# Reading antibody swaps against FMN-binding protein

The target is FMN-binding protein: MGTLRWLPLALAAPALVQAAQFATLDEAAKRAFPEATAWRDQLVQATADDIKALAALGGATPRTSTWRALVALKGEQVLGVIVADAVVGKFELIDYAVAVGSDGHVRSIEVLNYRESHGYEIKLPAWRKQFVGKDARAPLRIGDDIANISGATLSCTHVTDGVRHIVALLERLHASGRL

The starting antibody Fv, numbered sequentially along each chain: VH: QVQLVQSGAEVKKPGSSVKVSCKASGGSVSDYLISWVRQAPGQGLEWMGWIVHKYGLFNYAQKFQGRVIITADESSNTAYMELNSLKSEDTAVYYCAKGGDVDSEDFLLGLNGNFEIWGQGTMVTVSS VL: DIVLTQTPLSLPVSLGDQASISCRSSQSLLDSDGINLLHWYLQKPGQSPKLLIYKASNRASGVPDRFSGSGSGTDFTLKISRVEAEDLGVYFCSQSVKTVRITFGAGTKLELK

Predicted complex (target, then binder):
Amino acid sequence: MGTLRWLPLALAAPALVQAAQFATLDEAAKRAFPEATAWRDQLVQATADDIKALAALGGATPRTSTWRALVALKGEQVLGVIVADAVVGKFELIDYAVAVGSDGHVRSIEVLNYRESHGYEIKLPAWRKQFVGKDARAPLRIGDDIANISGATLSCTHVTDGVRHIVALLERLHASGRL
Amino acid sequence: QVQLVQSGAEVKKPGSSVKVSCKASGGSVSDYLISWVRQAPGQGLEWMGWIVHKYGLFNYAQKFQGRVIITADESSNTAYMELNSLKSEDTAVYYCAKGGDVDSEDFLLGLNGNFEIWGQGTMVTVSS
Amino acid sequence: DIVLTQTPLSLPVSLGDQASISCRSSQSLLDSDGINLLHWYLQKPGQSPKLLIYKASNRASGVPDRFSGSGSGTDFTLKISRVEAEDLGVYFCSQSVKTVRITFGAGTKLELK
């Protein structure tokens, strides 16, 4: 997905010994929407105006304008969507997912892949549960409505910023009929 | 059974810092949600922040962001509150308090935020 | 931050009176499981605060049954059925809604007439 994945020269570094896949998007989707009976692949696309609006919310400008997502269905009812995203922790990409119900509230977040030796504490259920119920009106900021983890500030901050962007994007898409 | 014993009173000048200690006995400081609350003379209680040392979780009241640092040292079984850039309005009794026990990675912060055990308080006086 | 408003700020009583103290919250204190995250403390003169009631209606260990808490959502009440001398002091409510910072009410001083 990102073209800034580390070059082959980085393969000489021991960083790959710390890489961990905690979940796949499919696994995270099933946990977030256990009542779902069907799934639909979807690309979530942002316009230049959407990206500008997201950047105005603070944090790093999104690295992409397109996200892979899975739409959760029960019969014909849309339950919500889970969006895969990536942010840089300290040095490496963190792959995570944000599940948002059709009501616009976060159902869960999950860490999918983590590639650094520090900051992986963001996988803690107690930390991730803070996002449940948040929506586009929530601050979604470390030290405000999201508690920090000592020794994991960059990972906490960057994932929190990413969640704020995804929640805001989904709100914008819903409001404009783009789903 | 669980007890929290705080360090003694301090007199400080404006612009300096204070670090108040809170030693736990009857259990481990890492297994608790530890909170700091202050009370200015003749006034009410003001929450400053909490930590869950076992998992490194913490949050601070907005008023104290950038001035307060709350930590713990498991080897001495002691929690600390450091308040920087002191002003005369920081004159207060500072309490540490124990919330609920932290017994799993998925504990809920709100359910642990009632403070059953309090330290005796530490008077910090800020005067020129 | 969630604002807690206590009334009255001062409550003069005679020993044996019933006393009632109100705490009103700017936001609902119900968590997702229907638990009210509102707590009551008593601070006697010269002492640290002591937990009386947790989660709206549960008495803490060693608290006499003349103390009771009630209410839900945004409106909460602490009642003392018969005030004793040892009940005098300042009563504080506090909230711990799980994703919101902890706050206290301004306090209610229970004092003799």

Every structure and outcome here comes from computation, so statements about binding are predictions rather than measurements.

## H:L108D and L:T99P

H: marks the antibody's heavy chain and L: its light chain, while target residues have no prefix. H:L108 in CDR-H3 only grazes K129, and L:T99 in CDR-L3 brushes Q130, K134 and D145. Can such marginal positions matter?

The variant ranks better and becomes the reference, the design that receives the next swaps. Neither new residue keeps a steady target contact, but H:L57 now reaches L124. The benefit may be indirect, perhaps through loop shape, and cannot be assigned to either swap.

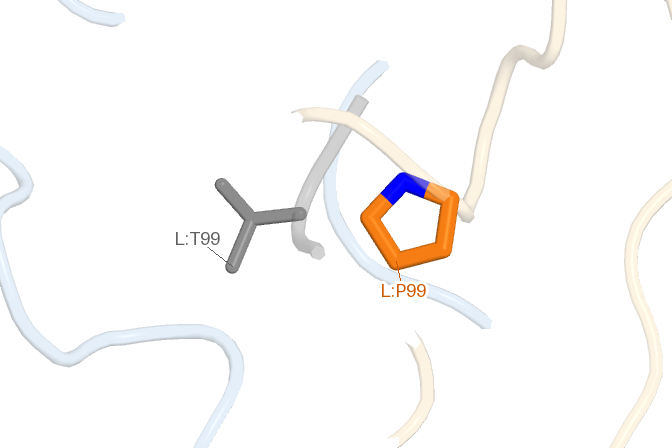
L:T99P, with the old binder laid onto the new pose and no target residue near enough to draw; close-ups show old side chains in gray, new ones in orange and target residues in blue. The close-ups each come from a single predicted structure, whose polar contacts are dashed; a bond that most other predictions lack is treated as absent in the text.

## H:F58L, H:E105K and H:L109I

H:F58 in CDR-H2 lies against N148, I149 and S150 and shares a backbone hydrogen bond with N148. In CDR-H3, H:E105 touches L124 and P125 and bonds backbone to backbone with A126, while H:L109 meets Q130. What follows from two hydrophobic exchanges and a charge reversal?

This variant is far inferior by the score and is set aside. No reliable binding pose emerges, so its contacts cannot be read, and any of the swaps could be responsible.

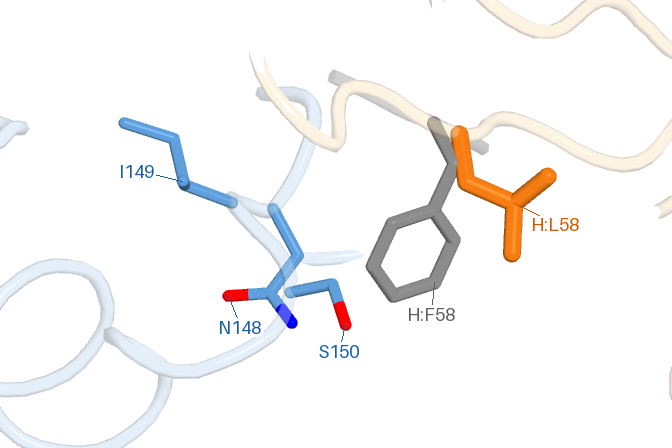
H:F58L beside target residues N148, I149 and S150.

## L:R101K

L:R101 in CDR-L3 rests against D144 and hydrogen-bonds to the backbone of G143 and D144. How does a different positive side chain fare on this target loop?

Lysine is predicted to bind better, and the reference takes it on. It gives up the backbone bonds but stays against D144 and forms a salt bridge with it. That charge pairing probably explains the gain.

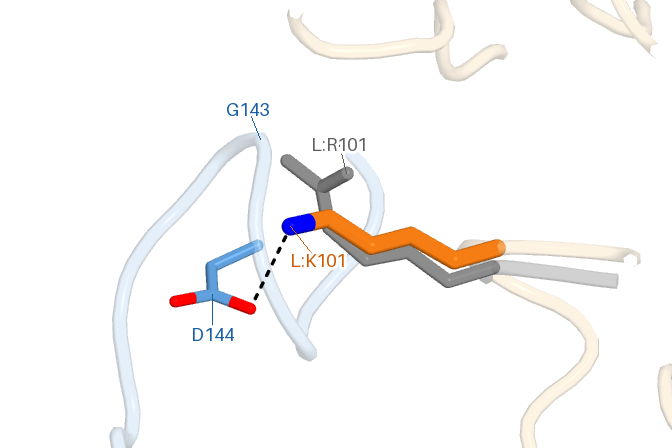
L:R101K with target residues G143 and D144.

## H:N114Y

H:N114 in CDR-H3 has no lasting contact with the target. Is there room for an aromatic ring here?

The variant ranks far worse, so asparagine stays. Tyrosine makes no steady contact either. Although H:Y55 gains A126, both H:L57 and H:E105 lose L124, and the backbone bond from H:E105 to A126 disappears. The ring may reshape CDR-H3, disturbing the interface from a distance.

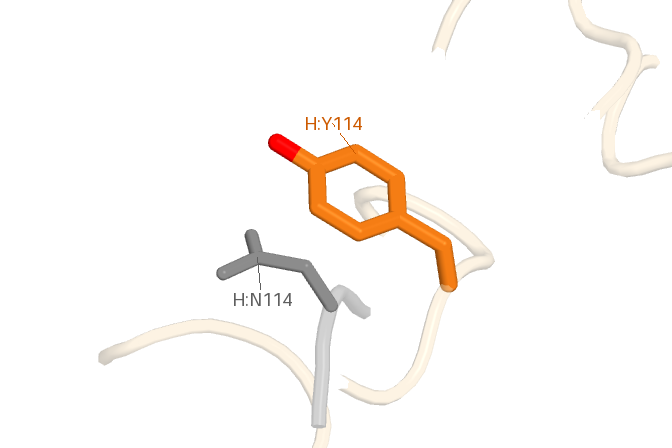
H:N114Y, with no target residue close enough to draw.

## H:E105K, H:F107D and H:D108W

These CDR-H3 residues face the target helix containing P125 to Q130. H:E105 engages L124, P125 and A126, H:F107 covers A126, and H:D108 at most skims K129. What happens when the charges and the aromatic bulk are rearranged?

Predicted binding is far worse, and the reference stands. Tryptophan reaches K129 and Q130, and H:Y55 reaches A126, but H:K105 and H:D107 hold nothing steadily. H:D106 loses P125 and its salt bridge to K129, and H:L57 loses L124. The added contacts apparently cannot replace the original grip on the helix.

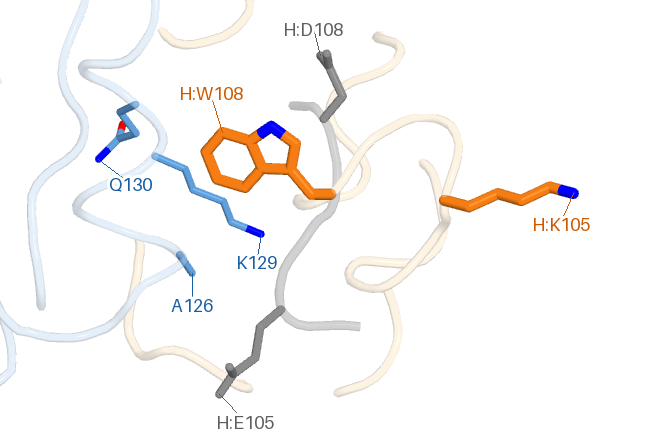
H:E105K and H:D108W near A126, K129 and Q130, with the old binder laid onto the new pose.

## H:L57T and H:E105F

H:L57 in CDR-H2 nestles among L124, W127 and I149, and H:E105 sits at the start of the helix. Can one position become more polar while the other becomes more hydrophobic?

By the score, the pair is far inferior and is dropped. The model cannot place this antibody with confidence. Threonine plausibly covers the hydrophobic patch less well than leucine, but its effect cannot be separated from that of phenylalanine.

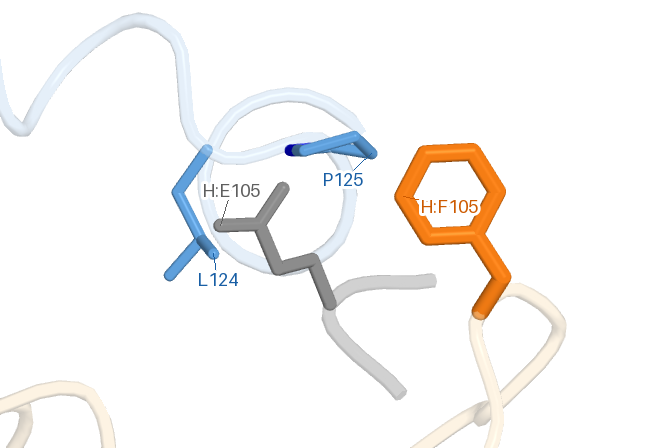
H:E105F near L124 and P125, with the variant laid onto the earlier design's pose.

## H:D106Y

H:D106 in CDR-H3 touches P125 and forms a salt bridge with K129. Rings often sit well against proline, so how does tyrosine compare?

It ranks far worse, and aspartate remains. Tyrosine still touches P125 but cannot form the salt bridge. H:L57 and H:E105 also lose L124, and the backbone bond to A126 goes. The charge pair likely helps hold the loop in position.

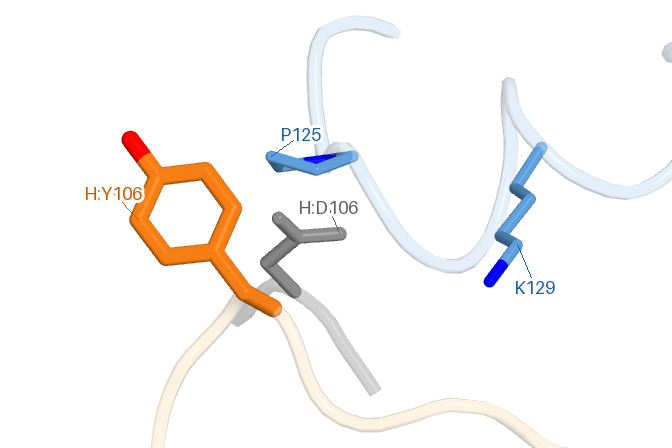
H:D106Y with target residues P125 and K129.

## H:Y55T, H:D106G and H:F107Y

H:Y55 in CDR-H2 leans on L124, H:D106 meets P125 and K129, and H:F107 lies over A126. What comes of shrinking the first two and adding a hydroxyl to the third?

The variant is predicted to bind far worse and is not kept. H:T55 and H:Y107 retain their partners, while glycine has no steady contact. H:D108 takes over the salt bridge to K129, yet H:L57 and H:E105 lose L124, and H:N59 loses a contact with G143. Pairing with K129 from another position seems insufficient in this combination.

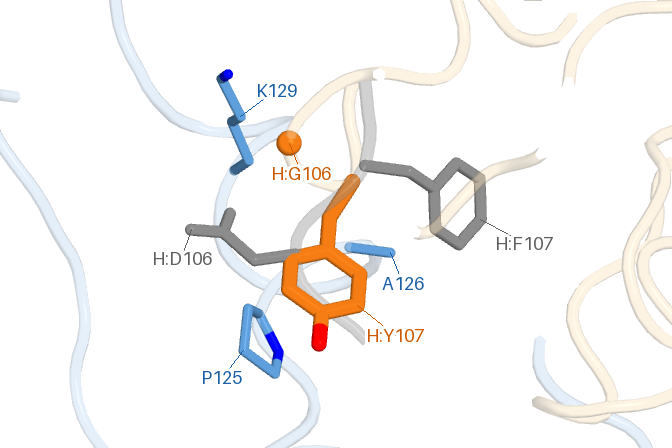
H:F107Y and H:D106G near P125, A126 and K129.

## H:F107L

The ring of H:F107 covers the small side chain of A126. Will another hydrophobic residue serve?

Leucine is far inferior by the score, leaving the reference unchanged. It touches P125 instead of A126, the backbone bond of H:E105 is lost, and both H:L57 and H:E105 leave L124. The broad ring probably seats the loop in a way that hydrophobicity alone does not.

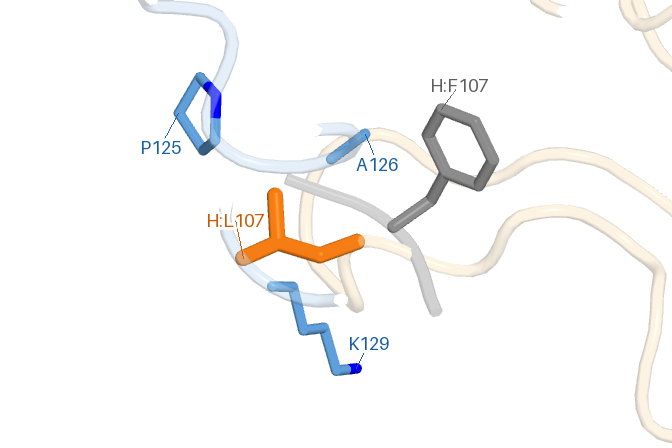
H:F107L beside P125, A126 and K129.

## H:N112Y, L:V100T and L:K101R

H:N112 in CDR-H3 makes no steady target contact. In CDR-L3, L:V100 lies along D144 to A147, and L:K101 pairs with D144. How do a new ring, a hydroxyl and the return of arginine work together?

The variant ranks better, and all three swaps enter the reference. Threonine hydrogen-bonds to the backbone of D144 while still touching D145 and A147. Arginine regains the backbone bonds to G143 and D144, now with the salt bridge as well. H:Y112 has no lasting contact. Better polar pairing with the target loop is a plausible reason, though no swap is isolated.

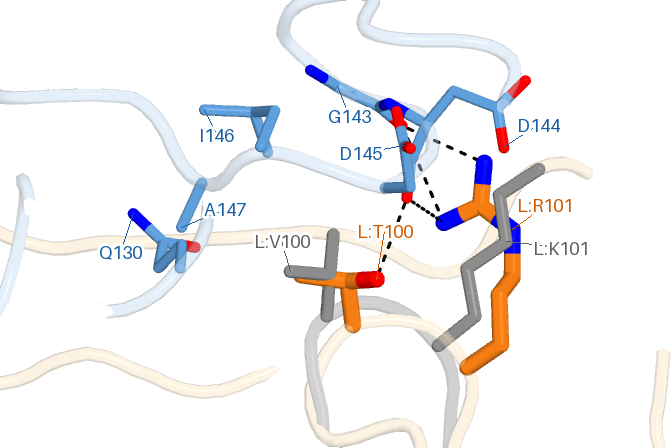
L:V100T and L:K101R with the target loop from G143 to A147 and nearby Q130.

## H:E105R and H:D106E

H:E105 holds the start of the helix, and H:D106 touches P125 while pairing with K129. What if the first reverses its charge and the second grows by one carbon?

This variant is predicted to bind far worse and is discarded. Arginine finds no steady contact, glutamate only brushes P125 and makes no salt bridge, and H:L57 loses L124. Positive charge near K129, the longer acid, or both may unsettle the loop.

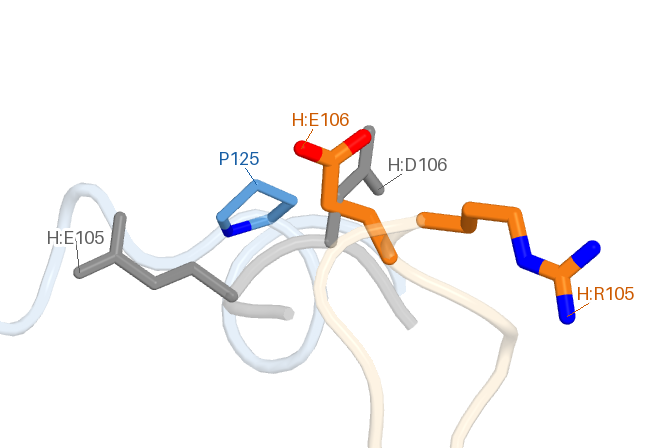
H:E105R and H:D106E near P125, with the old binder laid onto the new pose.

## H:G56T, H:E105D and H:F107L

H:G56 in CDR-H2 shares a backbone hydrogen bond with S150. H:E105 spans L124 to A126, and H:F107 covers A126. How do swaps that leave every charge unchanged perform?

They rank far worse, so the reference holds. Threonine keeps the S150 bond and leucine this time touches A126, but aspartate has no steady contact. The shorter acid may lack the necessary reach, although H:F107L was already costly alone and could account for the drop.

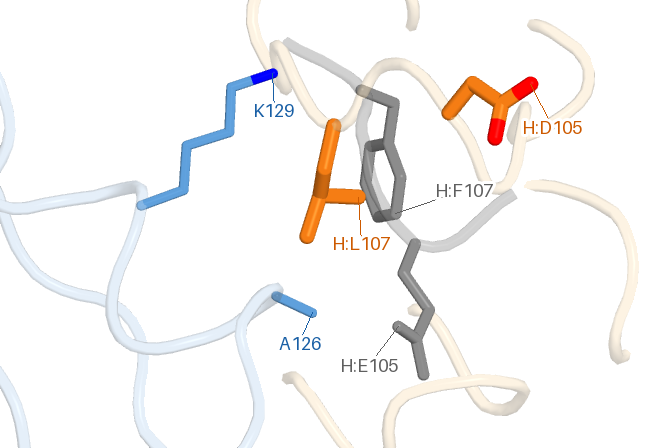
H:E105D and H:F107L near A126 and K129, with the old binder laid onto the new pose.

## H:Y55F, H:F58Q and L:T100Y

H:Y55 touches L124, and H:F58 lies along N148 and S150. L:T100 bonds to the D144 backbone and touches D145 and A147. What results from removing a hydroxyl, making H:F58 polar and enlarging L:T100?

The result is far inferior by the score and is not carried forward. With no trustworthy pose, the cause stays open. Crowding by tyrosine and loss of the H:F58 ring are both candidates.

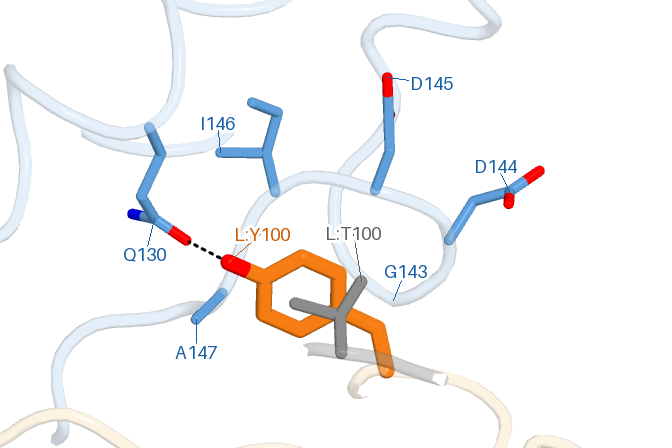
L:T100Y beside Q130 and the target loop from G143 to A147.

## H:L109P

H:L109 in CDR-H3 rests against Q130 on the helix. Proline would restrict the backbone here, so what is the net effect?

The variant ranks worse, though less severely than the other rejected ones, and leucine stays. Proline has no steady contact, and H:L57 shifts from L124 and I149 to A147. Lost contact with Q130 and an altered loop shape may both contribute.

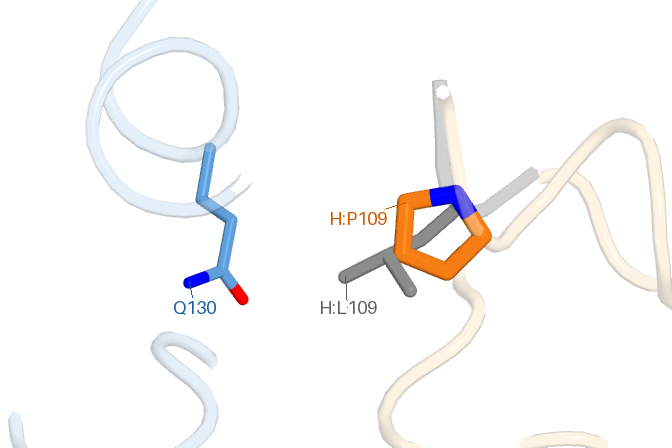
H:L109P next to target residue Q130.

## The final design and what the target wants

The best design overall carries H:L108D, H:N112Y, L:T99P and L:V100T, with L:R101 restored. It ranks far better than the start, and its interface is predicted with confidence.

Its sequence is: VH: QVQLVQSGAEVKKPGSSVKVSCKASGGSVSDYLISWVRQAPGQGLEWMGWIVHKYGLFNYAQKFQGRVIITADESSNTAYMELNSLKSEDTAVYYCAKGGDVDSEDFDLGLYGNFEIWGQGTMVTVSS VL: DIVLTQTPLSLPVSLGDQASISCRSSQSLLDSDGINLLHWYLQKPGQSPKLLIYKASNRASGVPDRFSGSGSGTDFTLKISRVEAEDLGVYFCSQSVKPTRITFGAGTKLELK

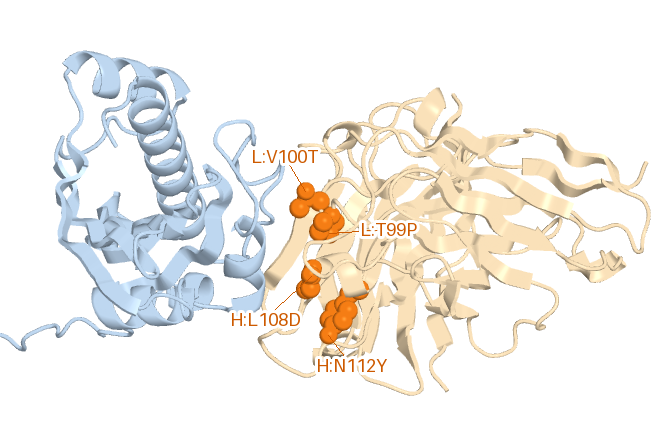
The final complex, with the target in pale blue, the binder in pale orange and side chains that differ from the start as orange spheres.

Along the helix, the predictions favor a short acid at H:D106 for K129, an aromatic ring at H:F107 over A126, and leucine at H:L109 against Q130. They also favor keeping H:E105: every variant that replaces it ranks far worse, although it is never swapped alone.

In CDR-H2, the favored design places the large hydrophobic or aromatic H:W50, H:Y55, H:L57 and H:F58 against L124, W127 and the stretch from A147 to S150. H:N59 also meets A147, and H:G56 and H:F58 supply backbone hydrogen bonds. Swaps in this loop appear only in combinations, so individual requirements are less certain.

At the acidic loop around D144, the predictions favor a positive residue at L:101 that forms a salt bridge, with the small, hydrogen-bonding L:T100 beside it.

They disfavor tyrosine at H:106 or H:114, leucine at H:107 and proline at H:109. Each of these swaps also costs H:L57 its contact with L124, so a change is best judged by its effect on the whole interface.